The target is an antibiotic biosynthesis monooxygenase from Actinomycetes, possibly shown here as a single domain. The binder is a 90-residue minibinder that meets it with two helices. Everything below, structures and outcomes alike, is computed: a model predicts how each sequence change affects the interface, and nothing has been measured in a lab.

Target sequence: MTFVQLIDYRTTQPEAVDALLTQWIADSGGERTAVRTRVGRDRHDPQHFVEILEFRSHDDAVRNSALPSTNGIHERFVELCTEPPRFVDLDVFREEQL

Starting design: NEEEEEYRREIRILEKMIQTLRDQLYVLYIVAKELKKEAKRLKEEGDKEGAEEVAKQLKIVRKMIEKIKAKLQKLYKELFKAFDELEKAQ

Predicted structure:
């Protein structure tokens, strides 16, 4: 069952956060279980962002979260946030092609 | 089967424990960042005693961070073992 993690965060340094995403993509290659990621900025709040990570399963998301490459960026990511980021974990139970 | 269900319950418990500790850790990272900023500001203002007080608080927070990171490492090991056992039970 497809699994999606939303990372809801706020930062004044979005380019530094983007650099961490680029670093994670480079460091986690071959090991990562995420199949897709997208980052959007809140149209009504320029400091508010949501990253949308997609996995083939919940087990894959858990394995990905335990990777040294994933854990290696967590402290820096949180330091770039103005408040603790919020993680929302979703079991995708309906998907449609429109 | 019953064995598969037991391991799935163990995994769910470990995941909740890990999530709780990560939430605490992320709060502590922010607190440490703010204490670093406060210590720097007090030092720049010439408040040596205030800066030393904040530095003591930061040291305590950093020790808490290291303890949580060590516990997380142990829980991740238990989690991977539980995944391996679940796979054998399937």
């Amino acid at each position: 069952m497809t699994f999606v993690q939303l990372i809801d965060y706020r930062t004044t340094q979005p380019e530094a956060v983007d650099a961490l995403l680029t670093q994670w993509i480079a460091d986690s290659g071959g090991e990562r279980t995420a199949v897709r990621t997208r980052v959007g900025r809140d149209r009504h709040d320029p400091q508010h962002f949501v990253e949308i990570l997609e996995f083939r399963s919940h087990d894959d998301a858990v394995r990905n979260s335990a990777l040294p490459s994933t854990n290696g960026i967590h402290e820096r990511f949180v330091e770039l946030c103005t408040e603790p980021p919020r993680f929302v974990d979703l079991d995708v139970f309906r998907e449609e092609q429109l | 089967n019953e064995e598969e269900e037991e391991y799935r319950r163990e995994i769910r418990i470990l995941e909740k424990m890990i999530q709780t500790l990560r939430d605490q850790l992320y709060v502590l990272y922010i607190v440490a960042k703010e204490l670093k900023k406060e210590a720097k500001r007090l030092k720049e203002e010439g408040d040596k005693e205030g800066a030393e007080e904040v530095a003591k608080q930061l040291k305590i927070v950093r020790k808490m961070i290291e303890k949580i990171k060590a516990k997380l490492q142990k829980l991740y090991k238990e989690l991977f073992k539980a995944f391996d056992e679940l796979e054998k039970a399937q």

In the starting model, the first binder helix lies across a mixed patch of the target. Binder Tyr26 is at its center, hydrogen-bonded to target His74 and resting against His74, Val78, Pro85 and Phe87. Nearby, binder Tyr29 and Ile30 cover Val78 and its neighbors, while Lys33 and Lys36 reach the acidic Glu79. The second binder helix adds a greasier strip: Tyr76, Leu79, Phe80 and Phe83 sit against target Val62, Ala66 and the residues around them.

Each variant below starts from the working design, meaning the best design so far. A replacement is kept only if its variant is predicted to do better.

## E15T + Y26H + K33F

This variant changes three positions on the first helix. Glu15 touches target Val62. Tyr26 holds the central spot described above. Lys33 hydrogen-bonds through its side chain to the backbone of Glu79 and Cys81, and also lies against Glu79.

Against the target, the E15T + Y26H + K33F variant is predicted to perform on a par with the working design, which stays as it is. Thr15 still touches Val62. His26 keeps the hydrogen bond to His74 but loses Val78 and Phe87, and Phe33 loses both backbone hydrogen bonds. Meanwhile, binder Arg22 gains hydrogen bonds to Asn71 and the backbone of Ser65. Gains and losses may cancel out, but three changes at once can't be separated.

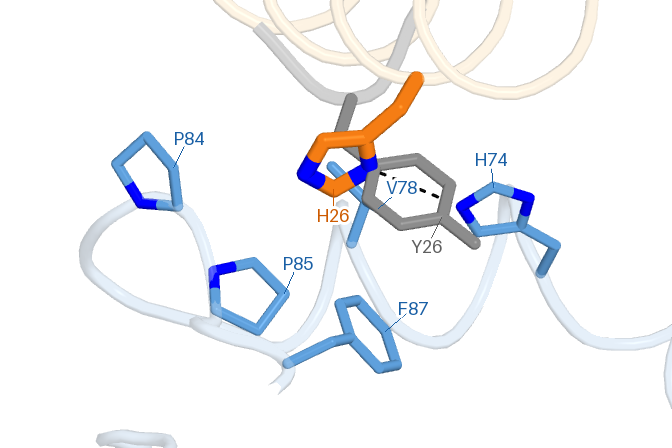
Close-up of Y26H, with the old side chain in gray, the new one in orange and target residues including His74, Val78 and Phe87 in blue. These views use one predicted model apiece and draw its polar contacts as dashes; the text counts only contacts that most of the models share.

## Y26F

This replacement returns to the central position of the first helix. Tyr26 hydrogen-bonds to target His74 and touches His74, Val78, Pro85 and Phe87. Phenylalanine keeps the ring and drops the hydroxyl.

Against the target, the Y26F form is predicted to perform far better than the working design, so Phe26 is carried forward. The hydrogen bond and the Pro85 contact go, while His74, Val78 and Phe87 remain covered. A likely reason is that a fully nonpolar ring suits this largely greasy pocket better than one carrying a hydroxyl.

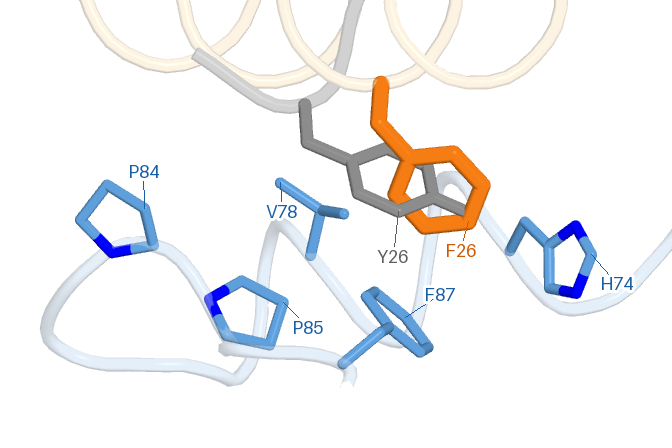
Close-up of Y26F beside target His74, Val78, Pro84, Pro85 and Phe87.

## R22T

Arg22 sits one helical turn before Phe26. Its side chain hydrogen-bonds to target Asn71 and to the backbone of Ser65, and also rests on Ser65. Threonine is shorter and uncharged.

The R22T variant's engagement with the target is predicted to fade, and the working design is unchanged. Thr22 makes no lasting contact with the target. Binder Glu15 also loses its contact with His58, and Tyr76 its hydrogen bond to Ser65. The simplest inference is that threonine is too short to replace arginine's polar contacts.

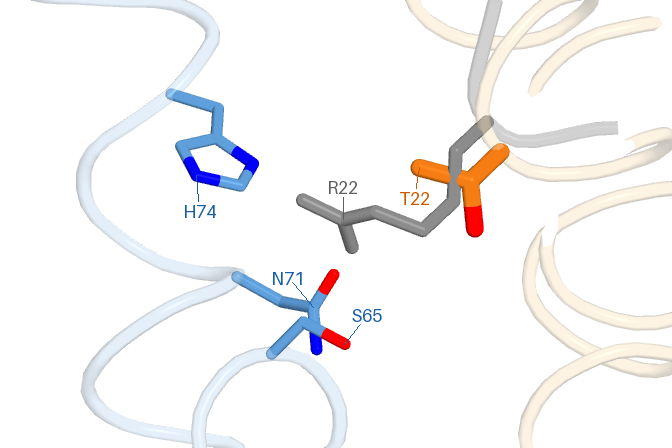
Close-up of R22T near target Ser65, Asn71 and His74.

## I11F

Ile11 lies toward the start of the first helix, at the edge of the interface, where it only grazes target Asp59. Phenylalanine puts a larger aromatic side chain there.

Against the target, the I11F variant is predicted to perform far worse than the working design, which carries on without it. Phe11 does make a firmer contact with Asp59, but binder Lys36 loses a salt bridge to Glu75 and Tyr76 loses its hydrogen bond to Ser65. A greasy ring is probably a poor partner for a charged aspartate, so the extra contact may be worth little.

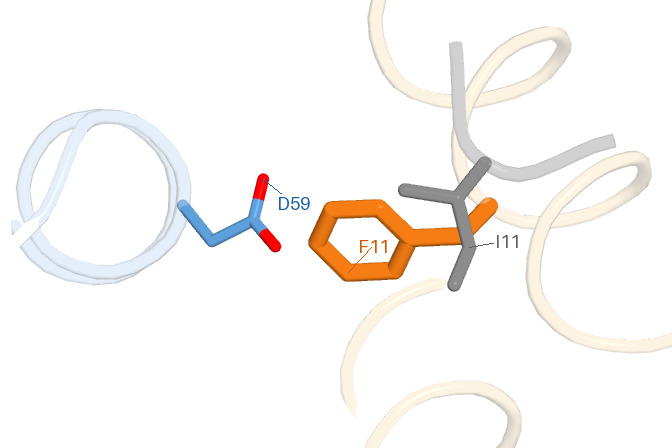
Close-up of I11F beside target Asp59.

## I30L

Ile30 is on the first helix, where it touches target Pro84 in the loop. Leucine is equally nonpolar and the same size, but branches differently.

Against the target, the I30L form is predicted to perform worse than the working design, so Ile30 stays. Leu30 keeps Pro84 and even adds Val78. The contacts therefore don't explain the result.

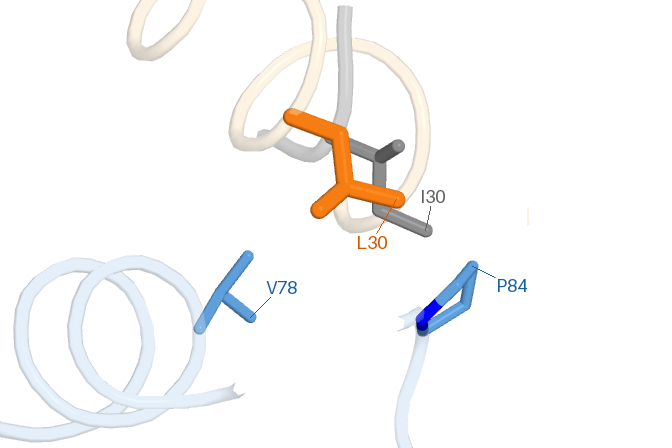
Close-up of I30L beside target Val78 and Pro84.

## R62V

Arg62 is on the second helix, where it forms a salt bridge with target Glu75. Valine is small, nonpolar and uncharged.

The R62V variant's engagement with the target is predicted to fade sharply, and Arg62 stays in the working design. Val62 on the binder has no lasting contact with the target. Losing the positive charge that pairs with Glu75 is the likely reason.

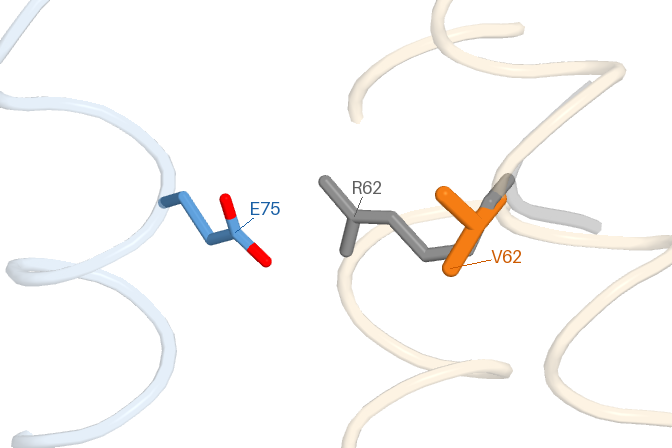
Close-up of R62V near target Glu75.

## F80R

Phe80 is part of the greasy strip on the second helix, where it lies against target Arg63 and Ala66. Arginine swaps the aromatic ring for a long, positively charged chain.

Against the target, the F80R variant is predicted to perform worse than the working design, which keeps Phe80. Arg80 holds no steady contact, and binder Glu15 and Tyr76 lose their contacts with His58 and Ser65. A positive charge here probably suits neither nonpolar Ala66 nor the like-charged Arg63.

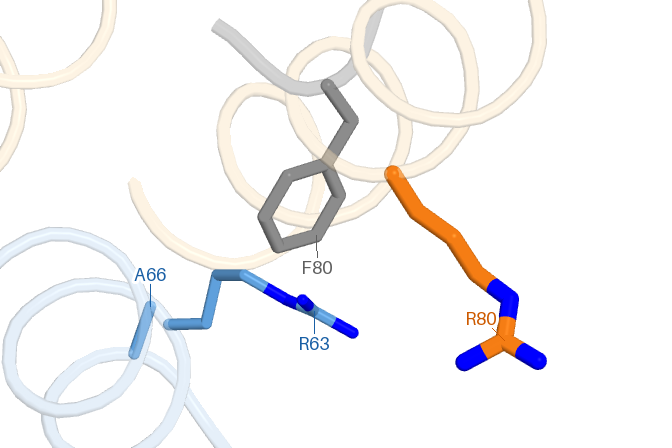
Close-up of F80R beside target Arg63 and Ala66.

## E15T + Y29N + R62Y

This variant changes three positions across both helices. Glu15 hydrogen-bonds to target His58 and touches Val62, though it also sits near the like-charged Asp59. Tyr29 covers His74, Glu75 and Val78. Arg62 forms its salt bridge with Glu75.

Against the target, the E15T + Y29N + R62Y form is predicted to perform far worse than the working design, which remains in place. The model doesn't settle on a reliable placement, so the new contacts can't be read. Tyrosine at 62 can't supply arginine's positive charge, which may contribute, but the three replacements can't be told apart here.

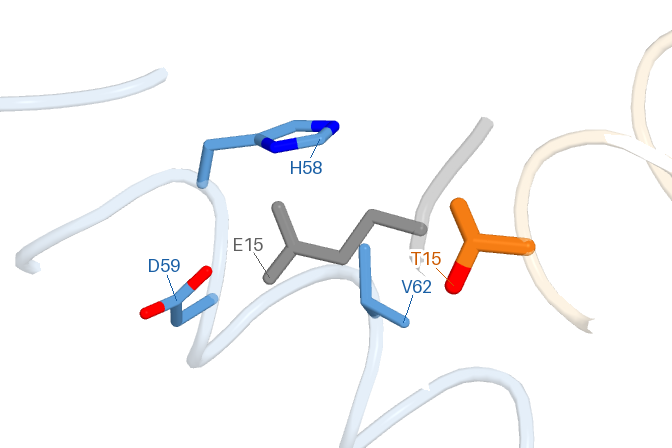
Close-up of E15T near target His58, Asp59 and Val62.

## I30M + A32L + K37R

All three replacements are on the first helix. Ile30 touches target Pro84, Ala32 only brushes Glu75, and Lys37 has no steady contact with the target.

The I30M + A32L + K37R variant's engagement with the target is predicted to intensify, and all three replacements are carried forward. Met30 now reaches Val78 and Glu83 as well as Pro84, and Leu32 sits more fully against Glu75. Arg37 still touches nothing. On the other side, Tyr76 loses its hydrogen bond to Ser65 and Leu79 its contact with Val62. The longer side chains at 30 and 32 plausibly help by covering more surface, but none of the three was tested alone.

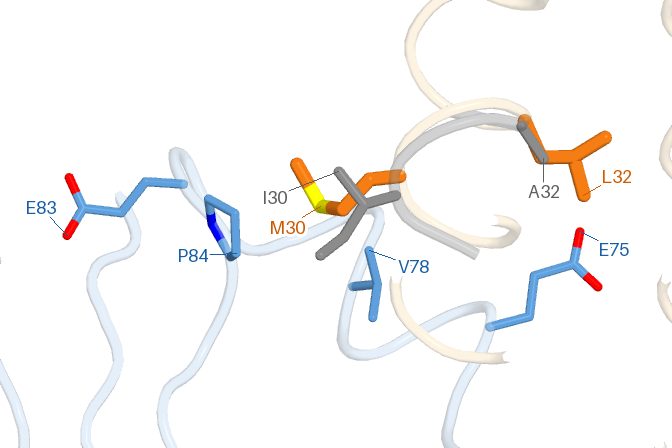
Close-up of I30M and A32L beside target Glu75, Val78, Glu83 and Pro84.

## Y29R

Tyr29, on the first helix, lies across target His74, Glu75 and Val78. Arginine gives up the aromatic ring for a positive charge close to an acidic residue.

Against the target, the Y29R variant is predicted to perform far worse than the working design, so Tyr29 stays. Arg29 does form a salt bridge with Glu75 and touches Val78 and Pro84. But the whole binder shifts, and Phe26 leaves His74, Val78 and Pro85 for Pro84. The new salt bridge probably doesn't make up for losing the aromatic ring and disturbing the center.

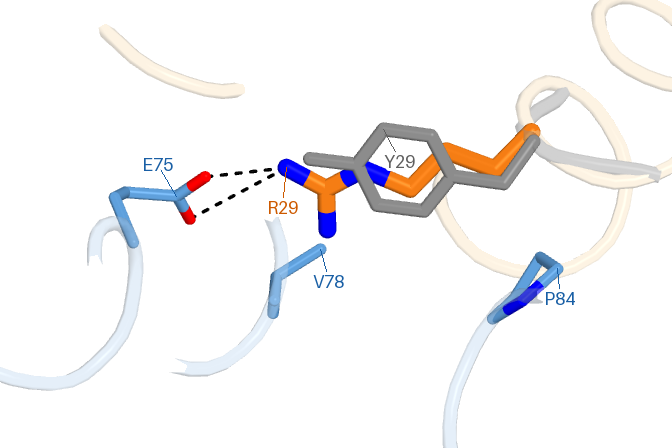
Close-up of Y29R beside target Glu75, Val78 and Pro84, with the old binder laid onto the new pose.

## F80L

This replacement returns to the second helix, where Phe80 now touches target Val62, Arg63 and Ala66. Leucine is also nonpolar, but smaller and without a ring.

Against the target, the F80L form is predicted to perform better than the working design, and Leu80 is carried forward. It touches Asp59, Val62 and Arg63. Elsewhere, Arg22 now forms a salt bridge with Asp89 and lies against Phe87, and Val27 reaches Pro84. A smaller nonpolar side chain may let the helices settle more favorably.

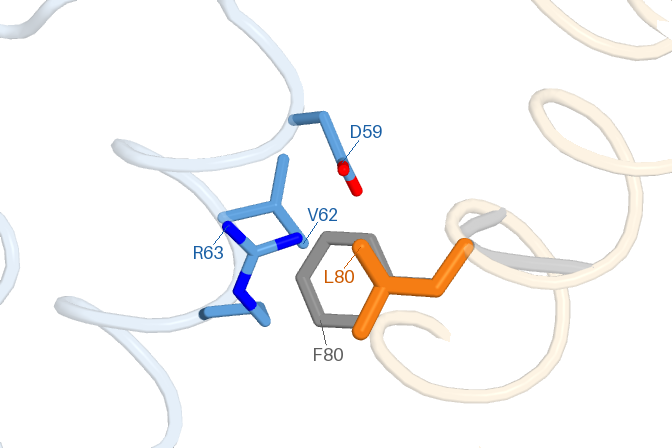
Close-up of F80L beside target Asp59, Val62 and Arg63, with the old binder laid onto the new pose.

## E34K

Glu34 is on the first helix but has no steady contact with the target. Lysine reverses its charge.

The E34K variant's engagement with the target is predicted to remain steady, and the working design keeps Glu34. Lys34 makes no lasting contact either. With nothing nearby to attract or repel it, the charge reversal probably has little to act on.

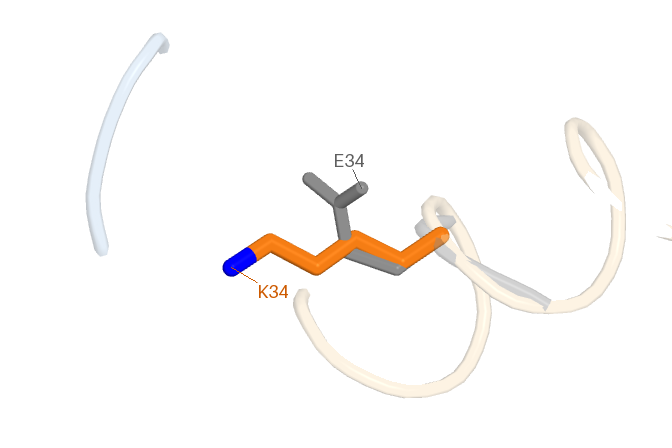
Close-up of E34K, with no target residue close enough to be drawn.

## L79I

Leu79 is on the second helix, against target Val62. Isoleucine has the same size and greasiness but a different shape.

Against the target, the L79I variant is predicted to perform far worse than the working design, which keeps Leu79. Ile79 only skims Val62 and Ala66. Arg22 loses both Phe87 and Asp89, and Glu15 trades His58 for Val62. New salt bridges appear, from binder Arg8 to Asp59 and from Lys69 to Glu75, without rescuing the prediction. Since size and polarity are unchanged, side-chain shape is the likely culprit.

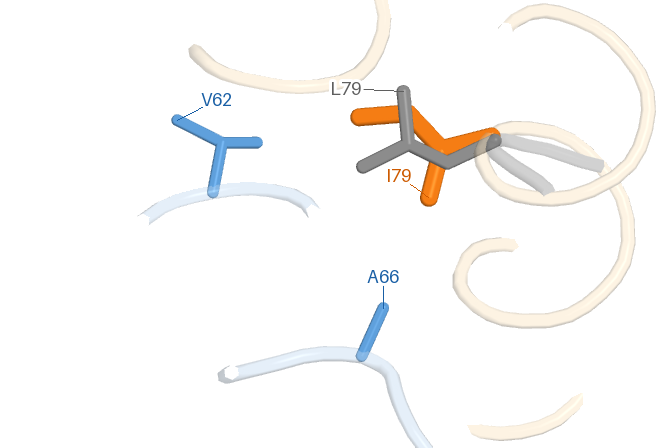
Close-up of L79I beside target Val62 and Ala66, with the old binder laid onto the new pose.

## L32F

Leu32, on the first helix, rests against target Glu75. Phenylalanine is bulkier and aromatic.

Against the target, the L32F form is predicted to perform worse than the working design, so Leu32 stays. Phe32 has only a faint contact with Glu75. Val27 loses Pro84, Lys36 loses its salt bridge to Glu75, and Gln73 loses a hydrogen bond to the backbone of Ala66. The ring may simply be too bulky for this spot.

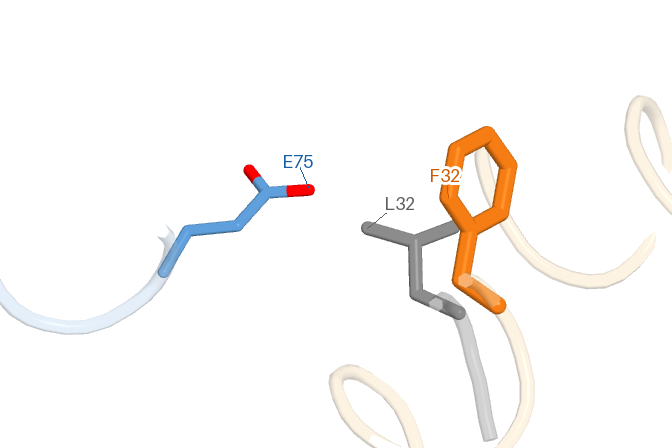
Close-up of L32F beside target Glu75.

## V27Y

Val27 is on the first helix, where it touches target Pro84. Tyrosine is much larger and adds both a ring and a hydroxyl.

The V27Y variant's engagement with the target is predicted to remain steady, and Val27 is retained. Despite its size, Tyr27 makes only a marginal contact with Pro84. The added bulk seems to find little more to hold at this position.

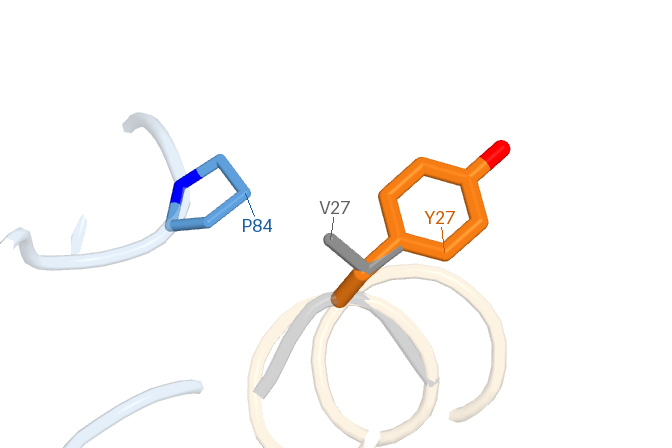
Close-up of V27Y beside target Pro84.

## Y76F

Tyr76 is on the second helix, against target Val62, Ser65 and Ala66. Phenylalanine removes only the hydroxyl, the same change examined earlier at position 26.

Against the target, the Y76F variant is predicted to perform worse than the working design, which keeps Tyr76. Phe76 touches the same three residues, so the contacts alone don't account for the drop. The hydroxyl is all that is missing, and it probably matters beside polar Ser65.

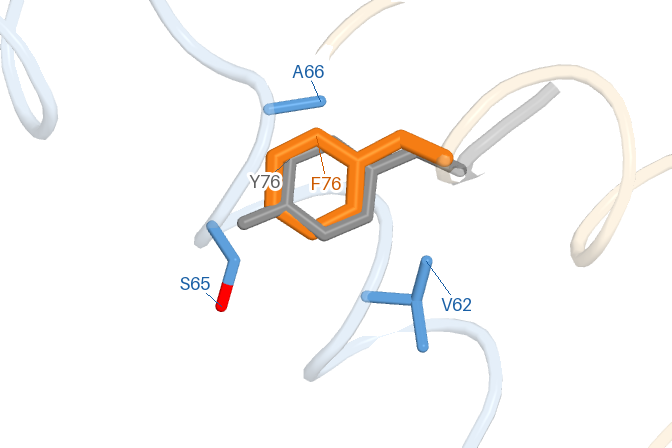
Close-up of Y76F beside target Val62, Ser65 and Ala66.

## E15T + K36E + Y76V

This variant again changes both helices. Glu15 hydrogen-bonds to target His58, Lys36 forms salt bridges with Glu75 and Glu79, and Tyr76 covers Val62, Ser65 and Ala66.

Against the target, the E15T + K36E + Y76V form is predicted to perform far worse than the working design, which stands. Thr15 turns to Val62, Glu36 has no steady contact, and Val76 keeps only Ala66. The pose shifts, and Arg22 swaps Phe87 and Asp89 for hydrogen bonds to Ser65. A negative charge at 36 would probably be repelled by two target glutamates, although the damage can't be pinned on any one replacement.

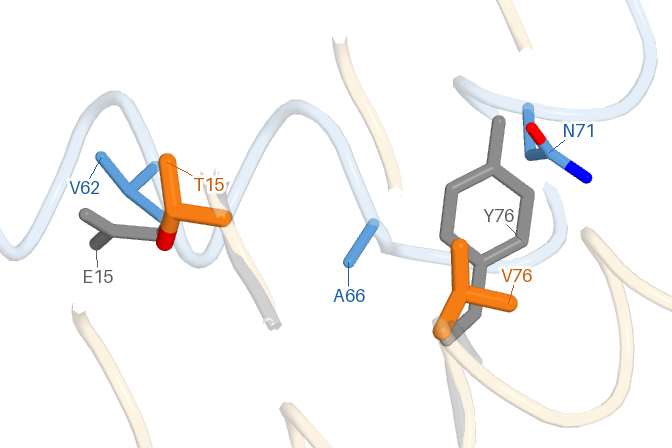
Close-up of Y76V and E15T near target Val62, Ala66 and Asn71, with the old binder laid onto the new pose.

## The final design

The best design overall carries Y26F + I30M + A32L + K37R + F80L, and is predicted to perform far better than the starting design.

Final design: NEEEEEYRREIRILEKMIQTLRDQLFVLYMVLKELKREAKRLKEEGDKEGAEEVAKQLKIVRKMIEKIKAKLQKLYKELLKAFDELEKAQ

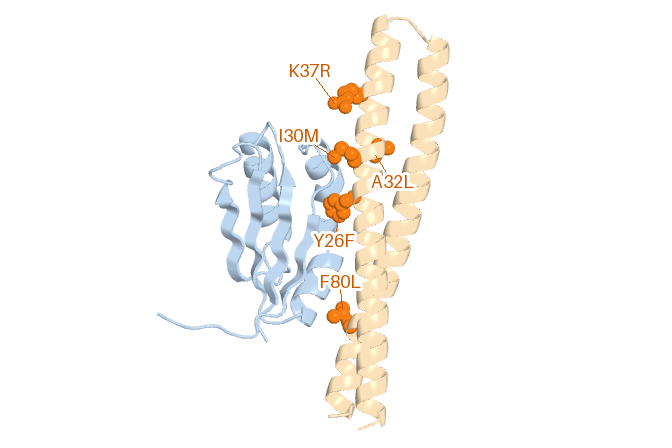
The whole final complex, with the target in pale blue, the binder in pale orange and the side chains that differ from the start as orange spheres.

## What this target wants from a binder

The predictions favor a greasy center with charged partners around it. At binder position 26, a nonpolar aromatic ring suits target His74, Val78 and Phe87, and phenylalanine does better than tyrosine. Position 29 favors keeping tyrosine: arginine is far worse even with a new salt bridge, and asparagine appears only in a failing combination.

Position 30 seems to welcome methionine and position 32 leucine, but those gains arrived together with K37R. Tested alone, leucine at 30 and phenylalanine at 32 are both worse.

On the second helix, position 80 favors a modest nonpolar side chain, with leucine ahead of phenylalanine and arginine a poor choice. Position 79 favors leucine over isoleucine, and position 76 favors tyrosine with its hydroxyl intact.

The target's acidic residues call for positive charge. Arg62 pairs with Glu75, and Lys36 with Glu75 and Glu79, though the case for Lys36 rests on a combined variant. Arg22 is worth keeping for its polar contacts, which end at Asp89. Glu15 touches His58, but its own value is never isolated.

Positions 27 and 34 tolerate the changes tried, so they offer little leverage. What to avoid is a bulky ring at 11 or 32, the loss of positive charge at 22 or 62, and any trade that wins one new contact by shifting the whole binder.